Target sequence (a glycosyltransferase from Verrucomicrobiae): MPETSDDQRALHARVVMMLKAPLEGYAKTRLASALGAPGAQDAYEELLKVLFDSLEDLPDMELRVSPKESLKWAQSMCRRPDWSVQWQGDGNLGERLERAARETLIHHSAVILIGADCPYIQPEDIAKAFAALETHEAVIGPARDGGYWLLGLKKPFPDLFTRMPWSTHQVFQETVHRLERMRVPYQRLRLLEDVDELDAWQRFQSHRSTD

Starting design (a 73-residue minibinder): SEYEEALAEYKSLGGILNRIWVALATAKAELKRMPKSGEVERKMEIVNELTELHKKAYIAFKAYGDKKLAELQ

Predicted complex (target, then binder):
Amino acid sequence: MPETSDDQRALHARVVMMLKAPLEGYAKTRLASALGAPGAQDAYEELLKVLFDSLEDLPDMELRVSPKESLKWAQSMCRRPDWSVQWQGDGNLGERLERAARETLIHHSAVILIGADCPYIQPEDIAKAFAALETHEAVIGPARDGGYWLLGLKKPFPDLFTRMPWSTHQVFQETVHRLERMRVPYQRLRLLEDVDELDAWQRFQSHRSTD
Amino acid sequence: SEYEEALAEYKSLGGILNRIWVALATAKAELKRMPKSGEVERKMEIVNELTELHKKAYIAFKAYGDKKLAELQ
Repeated sequence: MPETSDDQRALHARVVMMLKAPLEGYAKTRLASALGAPGAQDAYEELLKVLFDSLEDLPDMELRVSPKESLKWAQSMCRRPDWSVQWQGDGNLGERLERAARETLIHHSAVILIGADCPYIQPEDIAKAFAALETHEAVIGPARDGGYWLLGLKKPFPDLFTRMPWSTHQVFQETVHRLERMRVPYQRLRLLEDVDELDAWQRFQSHRSTD
Repeated sequence: SEYEEALAEYKSLGGILNRIWVALATAKAELKRMPKSGEVERKMEIVNELTELHKKAYIAFKAYGDKKLAELQ
């Protein structure tokens, strides 16, 4: 039997979740316009519970939290002893994402960045991202609002995070454009919805009431 | 170097752990979609076996990381 190289057999990827603490007035500010600040905080905590319950068996996940003062809270959110916590660091969103990818790739073959705004992520979505990275250099999960809920990378690509129009509907398209311009092979995952506004929140509640 | 070899083995063990978890997540998703039948019982046994395999792989991965890799830094 010919021997398989480590590159051909298994890919050691780590999932890194970018996580804001559910502090009143800090997260879900657009939702707060409709529900009030305490209501938006309660809604966000419910969304986090659903997401964390969905991913509770995922091994070796890192939570990168903001603000720095919420490290103990983030530690309390860990569902497994092999989950770890770190502060996101200073800078804008692009700088924080670039840092997370670069640091993770020192000891891992791939990084899978996810946000904490999508309650619909299932373990099989993460499994598909792992599988995609065995054959492609990147994987991206599009969000309904024009961003992404997942970006997975096998190499540091800092140009994916520099001067990106964050918080616009163009983020997914621009990310894909840059991957194609750099000739980076990538796979696309299914479309999911972040819950950041009243309509999305109401759709989320509707799904839970039908169950 | 000895560190580089240890890091490569750590990545190999982590990759095996990831692949077992992928199989487990996939089997669990299939189980949720199955209609009630005798196949449900067989799928549950597969899930149970993968769960035990994942636990063993995790123990090996963690022991290597906590012990061998950490000692070489």

The site on the target spans strand residues His12 and Ala13, the loop preceding them, the Asp57–Asp60 loop and a helical surface running from Pro123 to Glu134, with further contacts at Asp82 and His107. The binder engages it mainly through helix 1, supported by helix 2. All structures and binding effects described here are computed estimates, and would need to be confirmed by experiment.

## Step 1: Gly14→Ala

Gly14, in helix 1 of the binder, only grazes target His12. The Gly14→Ala variant is predicted to bind more loosely than the running best, here the starting design, and is set aside. Alanine packs against His12, but binder Tyr10 loses its contact with that residue, and binder Tyr3 and Leu7 lose theirs with target His107. The added methyl group may push the start of the helix away from the target.

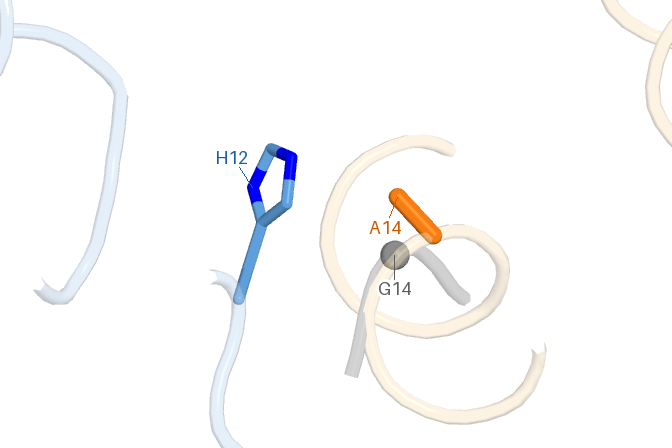
Gly14→Ala beside target His12, with the old side chain in gray, the new one in orange and target residues in blue. Only one of the repeated predictions is pictured each time, with dashes for its possible hydrogen bonds; the text follows the consensus of the predictions, so the two can differ.

## Step 2: Ala8→Val

Binder Ala8, in helix 1, makes no persistent contact with the target. Ala8→Val yields a binder modelled as equivalent to the running best and is not retained. Valine makes no lasting contact either, which probably explains why its extra bulk matters little.

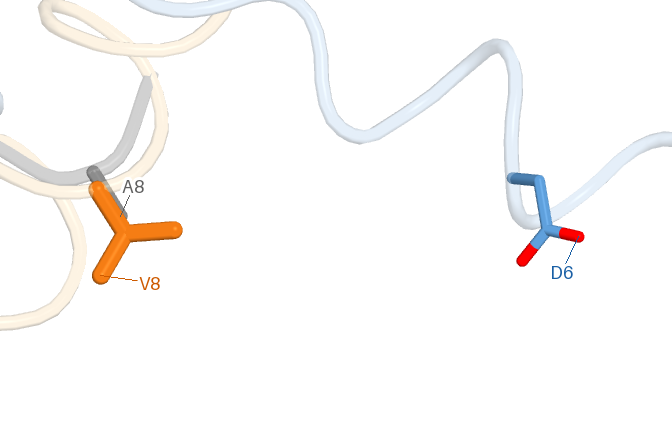
Ala8→Val, shown with target Asp6.

## Step 3: Lys32→Ser

Further along helix 1, binder Lys32 brushes target Gln122. With Lys32→Ser, predicted binding is essentially unaffected, and lysine stays. The shorter serine has no stable partner on the target, suggesting that the original marginal contact contributes little.

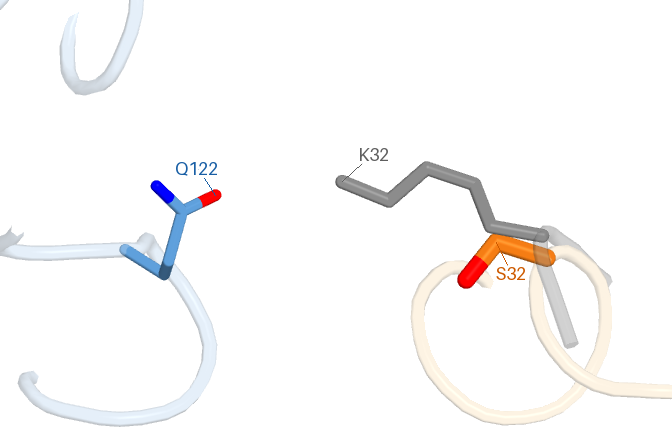
Lys32→Ser, shown with target Gln122.

## Step 4: Asn18→Tyr

Binder Asn18, midway along helix 1, hydrogen-bonds to the backbone of target Ala13 and rests against Phe130. As a result of Asn18→Tyr, much predicted affinity is lost, so asparagine remains.

Tyrosine keeps both partners, adds a hydrogen bond to the backbone of target Pro59, and packs against His12, Ala13, Pro59 and Asp60. Elsewhere, however, binder Tyr3, Tyr10 and Arg19 lose contacts with target His107, His12 and Ala10, respectively. The ring probably fits only by displacing the helix, so its local gains come at the expense of the wider interface.

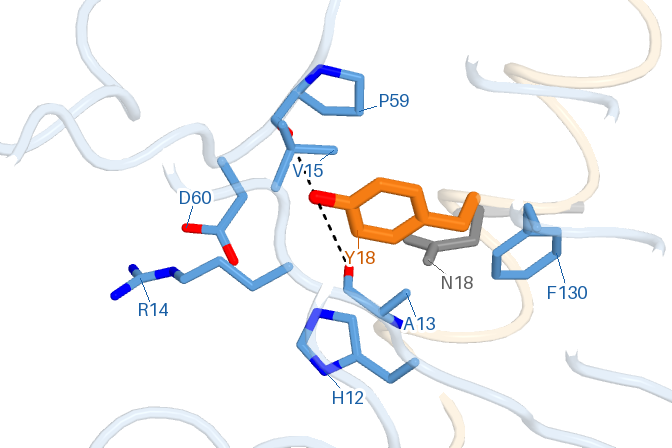
Asn18→Tyr among target His12, Ala13, Pro59, Asp60 and Phe130.

## Step 5: Lys28→Arg

Binder Lys28, in helix 1, forms a salt bridge with target Asp57. The computed effect of Lys28→Arg on binding is neutral, and the running best stands. Arginine forms the same bridge, so either positive side chain appears to serve.

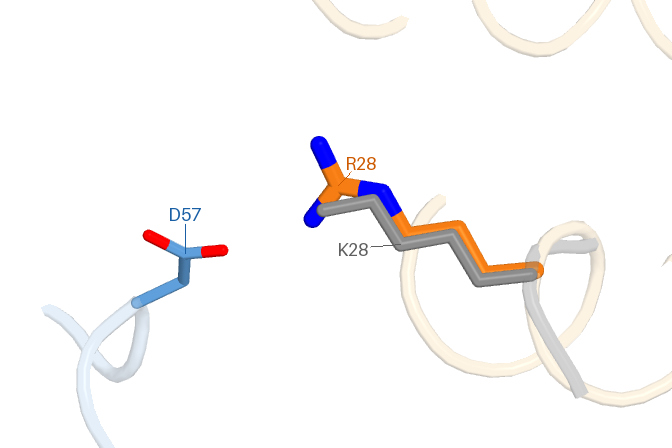
Lys28→Arg, shown with target Asp57.

## Step 6: Val22→Leu

Binder Val22, in helix 1, sits against Ala127 and Phe130 on the target helix. The Val22→Leu variant is expected to bind far more loosely than the running best and is discarded. It cannot be placed reliably on the target, so its contacts are unknown. Because both residues are hydrophobic, the likely difficulty is the greater length and different branching of leucine.

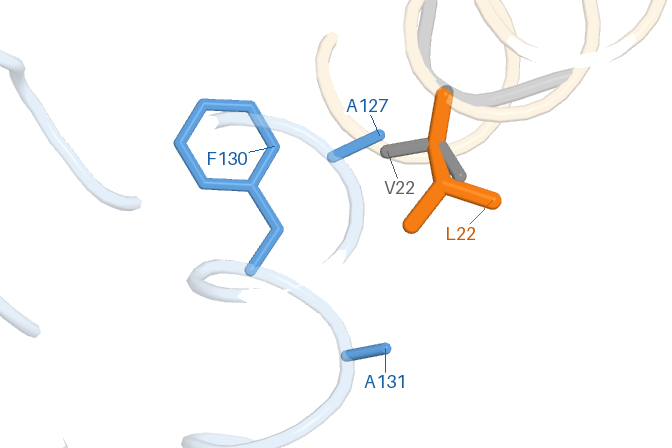
Val22→Leu with target Ala127, Phe130 and Ala131.

## Step 7: Lys11→Arg

Binder Lys11, in helix 1, lies against target His107 and His108. Lys11→Arg yields a binder predicted to match the running best and is not carried forward. Arginine stays against His107 and hydrogen-bonds to the backbone of target Ile106 and His107, but gives up His108. These changes may roughly cancel.

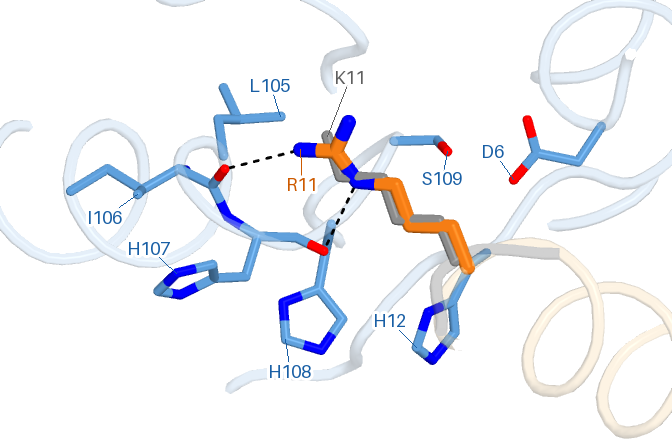
Lys11→Arg with target residues including Ile106, His107 and His108.

## Step 8: Gly15→Phe

Binder Gly15, in helix 1, lightly contacts target Ala10, Leu11 and His12. With Gly15→Phe, modelled binding suffers greatly, and glycine is kept. The ring packs against Ala10 and Leu11, while binder Arg19 loses its contact with Ala10. The helix probably passes too close to this target segment to accommodate the side chain.

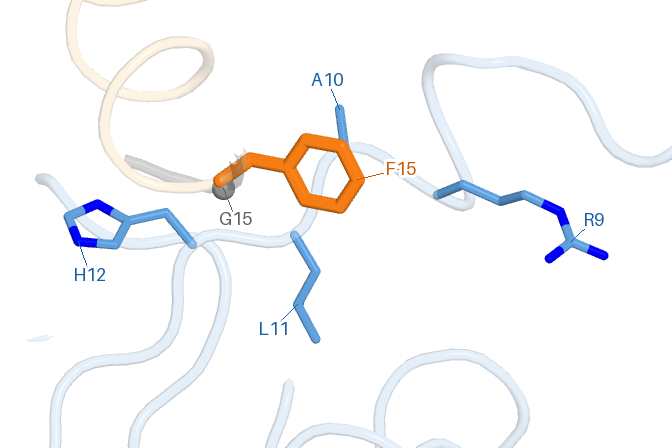
Gly15→Phe with target Arg9, Ala10, Leu11 and His12.

## Step 9: Leu17→Met

Binder Leu17, in helix 1, makes only glancing contact with target Pro59. As a result of Leu17→Met, predicted affinity is gained, and the variant becomes the running best. Methionine settles against the proline ring. Its longer, more flexible side chain may adapt to this loop more readily than leucine does.

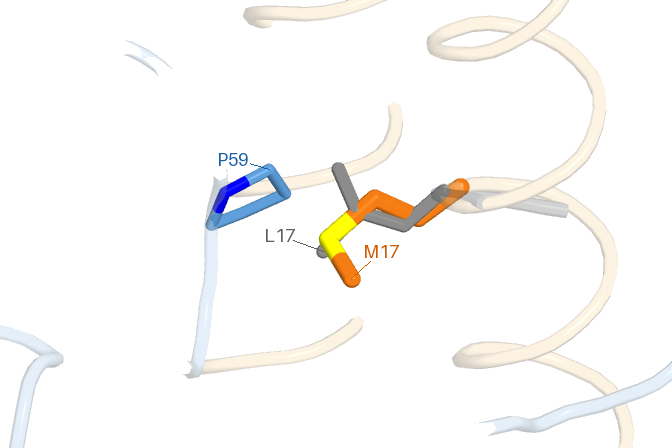
Leu17→Met, shown with target Pro59.

## Step 10: Ala29→Ile

Binder Ala29, in helix 1, rests against target Glu124. The computed effect of Ala29→Ile is detrimental relative to the running best, which now carries Met17, so alanine stays. Isoleucine still contacts Glu124, but binder Ala25, one turn away, loses its packing with target Pro123. The bulkier residue may prop this part of the helix off the surface.

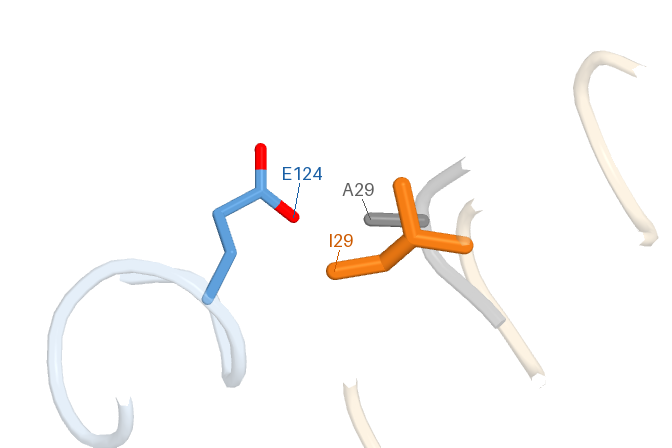
Ala29→Ile, shown with target Glu124.

## Step 11: Gly15→Thr

This replacement puts threonine at binder Gly15, which skims target Ala10, Leu11 and His12. The variant is predicted to bind far more loosely than the running best and is dropped. Threonine hydrogen-bonds to the backbone of those residues and packs against Ala10 and Leu11. Meanwhile, binder Asn18 loses a hydrogen bond it makes to the Leu11 backbone in the running best, and binder Arg19 parts from Ala10. Even this modest side chain appears to crowd its neighbors out of position.

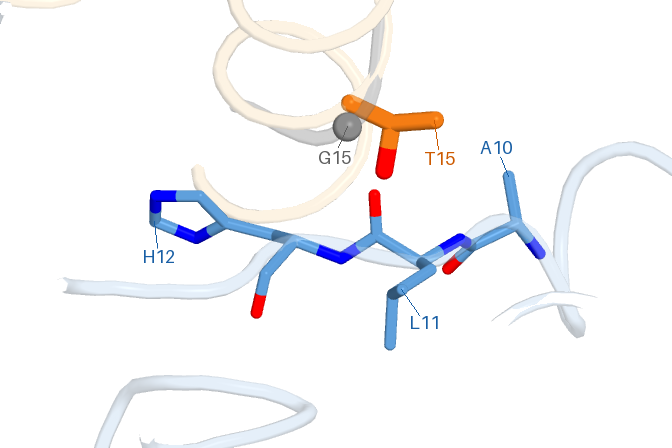
Gly15→Thr with target Ala10, Leu11 and His12.

## Step 12: Met17→Glu

Binder Met17 packs against target Pro59. Met17→Glu yields a binder computed to be about equivalent to the running best, and methionine is retained. Glutamate only grazes Pro59, and binder Asn18 loses its bond to the target Leu11 backbone. However, binder Tyr58 in helix 2 gains packing with Pro59 and a hydrogen bond to target Asp82. These gains may offset the losses, so position 17 seemingly need not be hydrophobic.

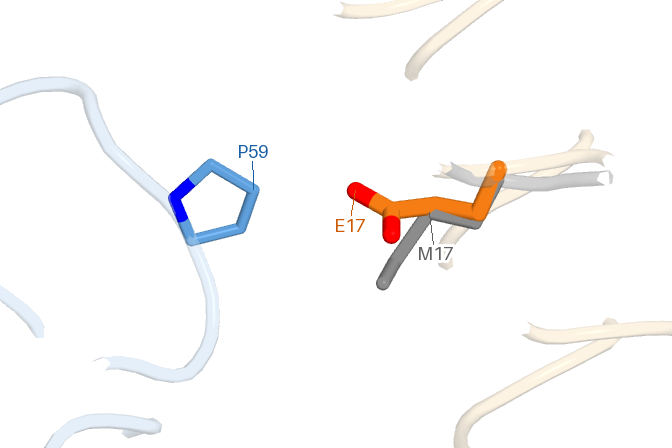
Met17→Glu, shown with target Pro59.

## Step 13: Gly15→Trp

Here tryptophan replaces binder Gly15, which sits in light contact with target Ala10, Leu11 and His12. Predicted binding suffers severely, and the running best is unchanged. The indole lies against target Arg9 and Leu11, but binder Tyr10, Asn18 and Arg19 lose their respective contacts with target His12, Leu11 and Ala10. As with phenylalanine and threonine, lack of room is the likely cause.

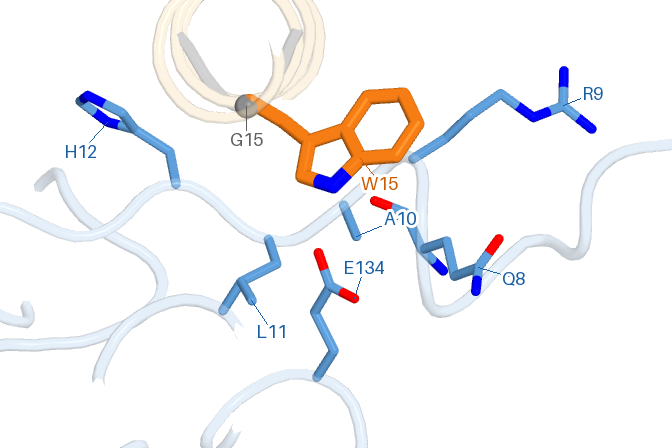
Gly15→Trp with target Gln8 through His12 and Glu134.

## Step 14: Trp21→Arg

Binder Trp21, in helix 1, hydrogen-bonds to the backbone of target Asp57 and nestles among Leu58, Pro59, Pro123, Ile126, Ala127 and Phe130. As a result of Trp21→Arg, modelled affinity falls sharply, and tryptophan stays. No reliable bound arrangement emerges for the variant. Arginine presumably cannot fill the space left by the indole, and would bring a charge into a largely nonpolar pocket.

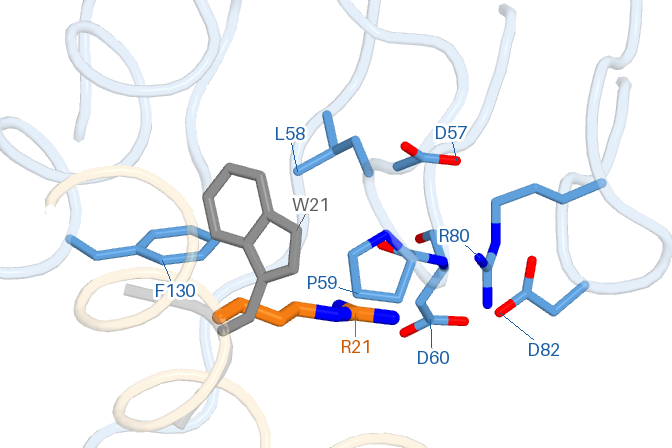
Trp21→Arg, with the variant superimposed on the earlier design's pose, near target residues including Asp57, Leu58, Pro59 and Phe130.

## Step 15: Phe61→Trp

Binder Phe61, in helix 2, contacts target His12 and Asp60 in the running best. The predicted effect of Phe61→Trp is favorable, and the replacement is carried forward alongside Met17. Tryptophan preserves that packing and adds a hydrogen bond to His12, while binder Arg19 regains the bond to the target Arg9 backbone seen in the starting design. The indole probably suits this polar patch because it combines an aromatic face with a hydrogen-bond donor.

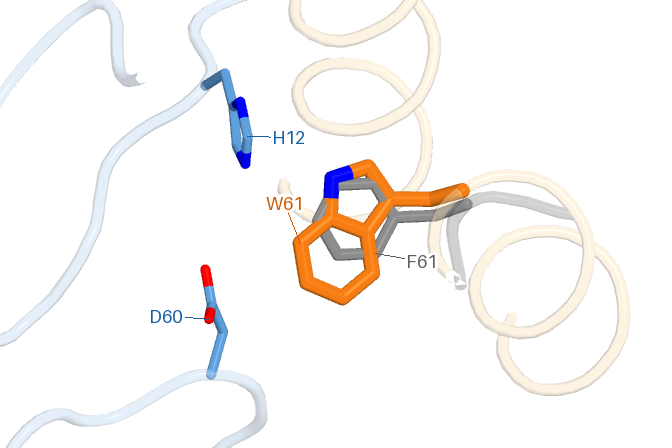
Phe61→Trp with target His12 and Asp60.

## Step 16: Ser12→Arg

Binder Ser12, in helix 1, has no consistent contact with the target. The Ser12→Arg variant is predicted to be on par with the running best and is not adopted. Arginine just reaches target Glu3, and binder Arg19 shifts its hydrogen bond from the backbone of target Arg9 to that of Asp6, apparently an even exchange.

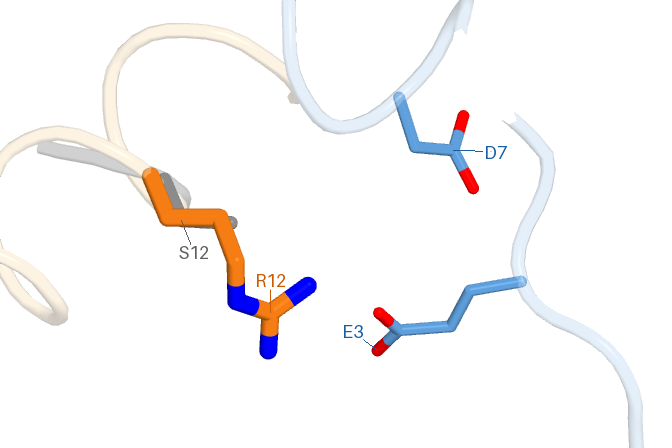
Ser12→Arg with target Glu3 and Asp7.

## Final design and preferences of the target

The best design overall carries Leu17→Met and Phe61→Trp and is predicted to bind far better than the starting design, with a confidently modelled interface.

Final sequence: SEYEEALAEYKSLGGIMNRIWVALATAKAELKRMPKSGEVERKMEIVNELTELHKKAYIAWKAYGDKKLAELQ

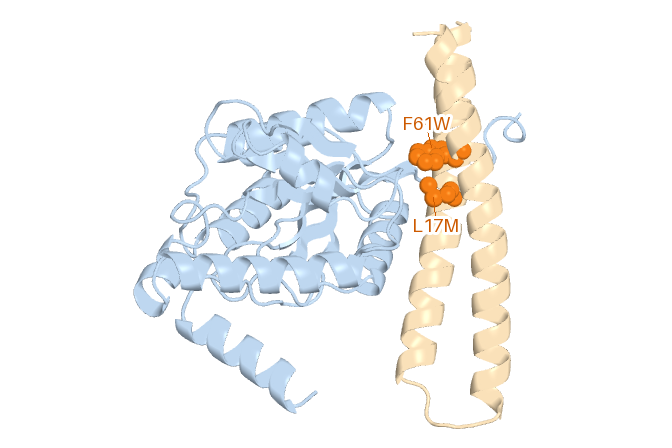
The final complex, with the target in pale blue, the binder in pale orange and the replaced side chains, Met17 and Trp61, as orange spheres.

The predictions favor a binder helix that lies close to the target, anchored by Trp21 in the nonpolar pocket between target Pro59 and Phe130, with a compact Val22 beside it. Binder Asn18 and Arg19 supply hydrogen bonds to the target backbone, and Arg19 also pairs with target Glu134. Binder Tyr3, Leu7, Tyr10 and Lys11 hold the start of the helix against target His12 and His107. Methionine is preferred to leucine at binder position 17, although glutamate does about as well, and tryptophan is preferred to phenylalanine at position 61.

The predictions disfavor added bulk where the surfaces already meet: binder positions 14 and 15 fare best as glycine, 18 as asparagine, 22 as valine and 29 as alanine. Arginine in place of the Trp21 anchor is also disfavored, whereas the replacements tried at binder positions 8, 11, 12, 28 and 32 make little difference. On this target, a larger side chain is expected to help when it adds contact while leaving the rest of the interface seated.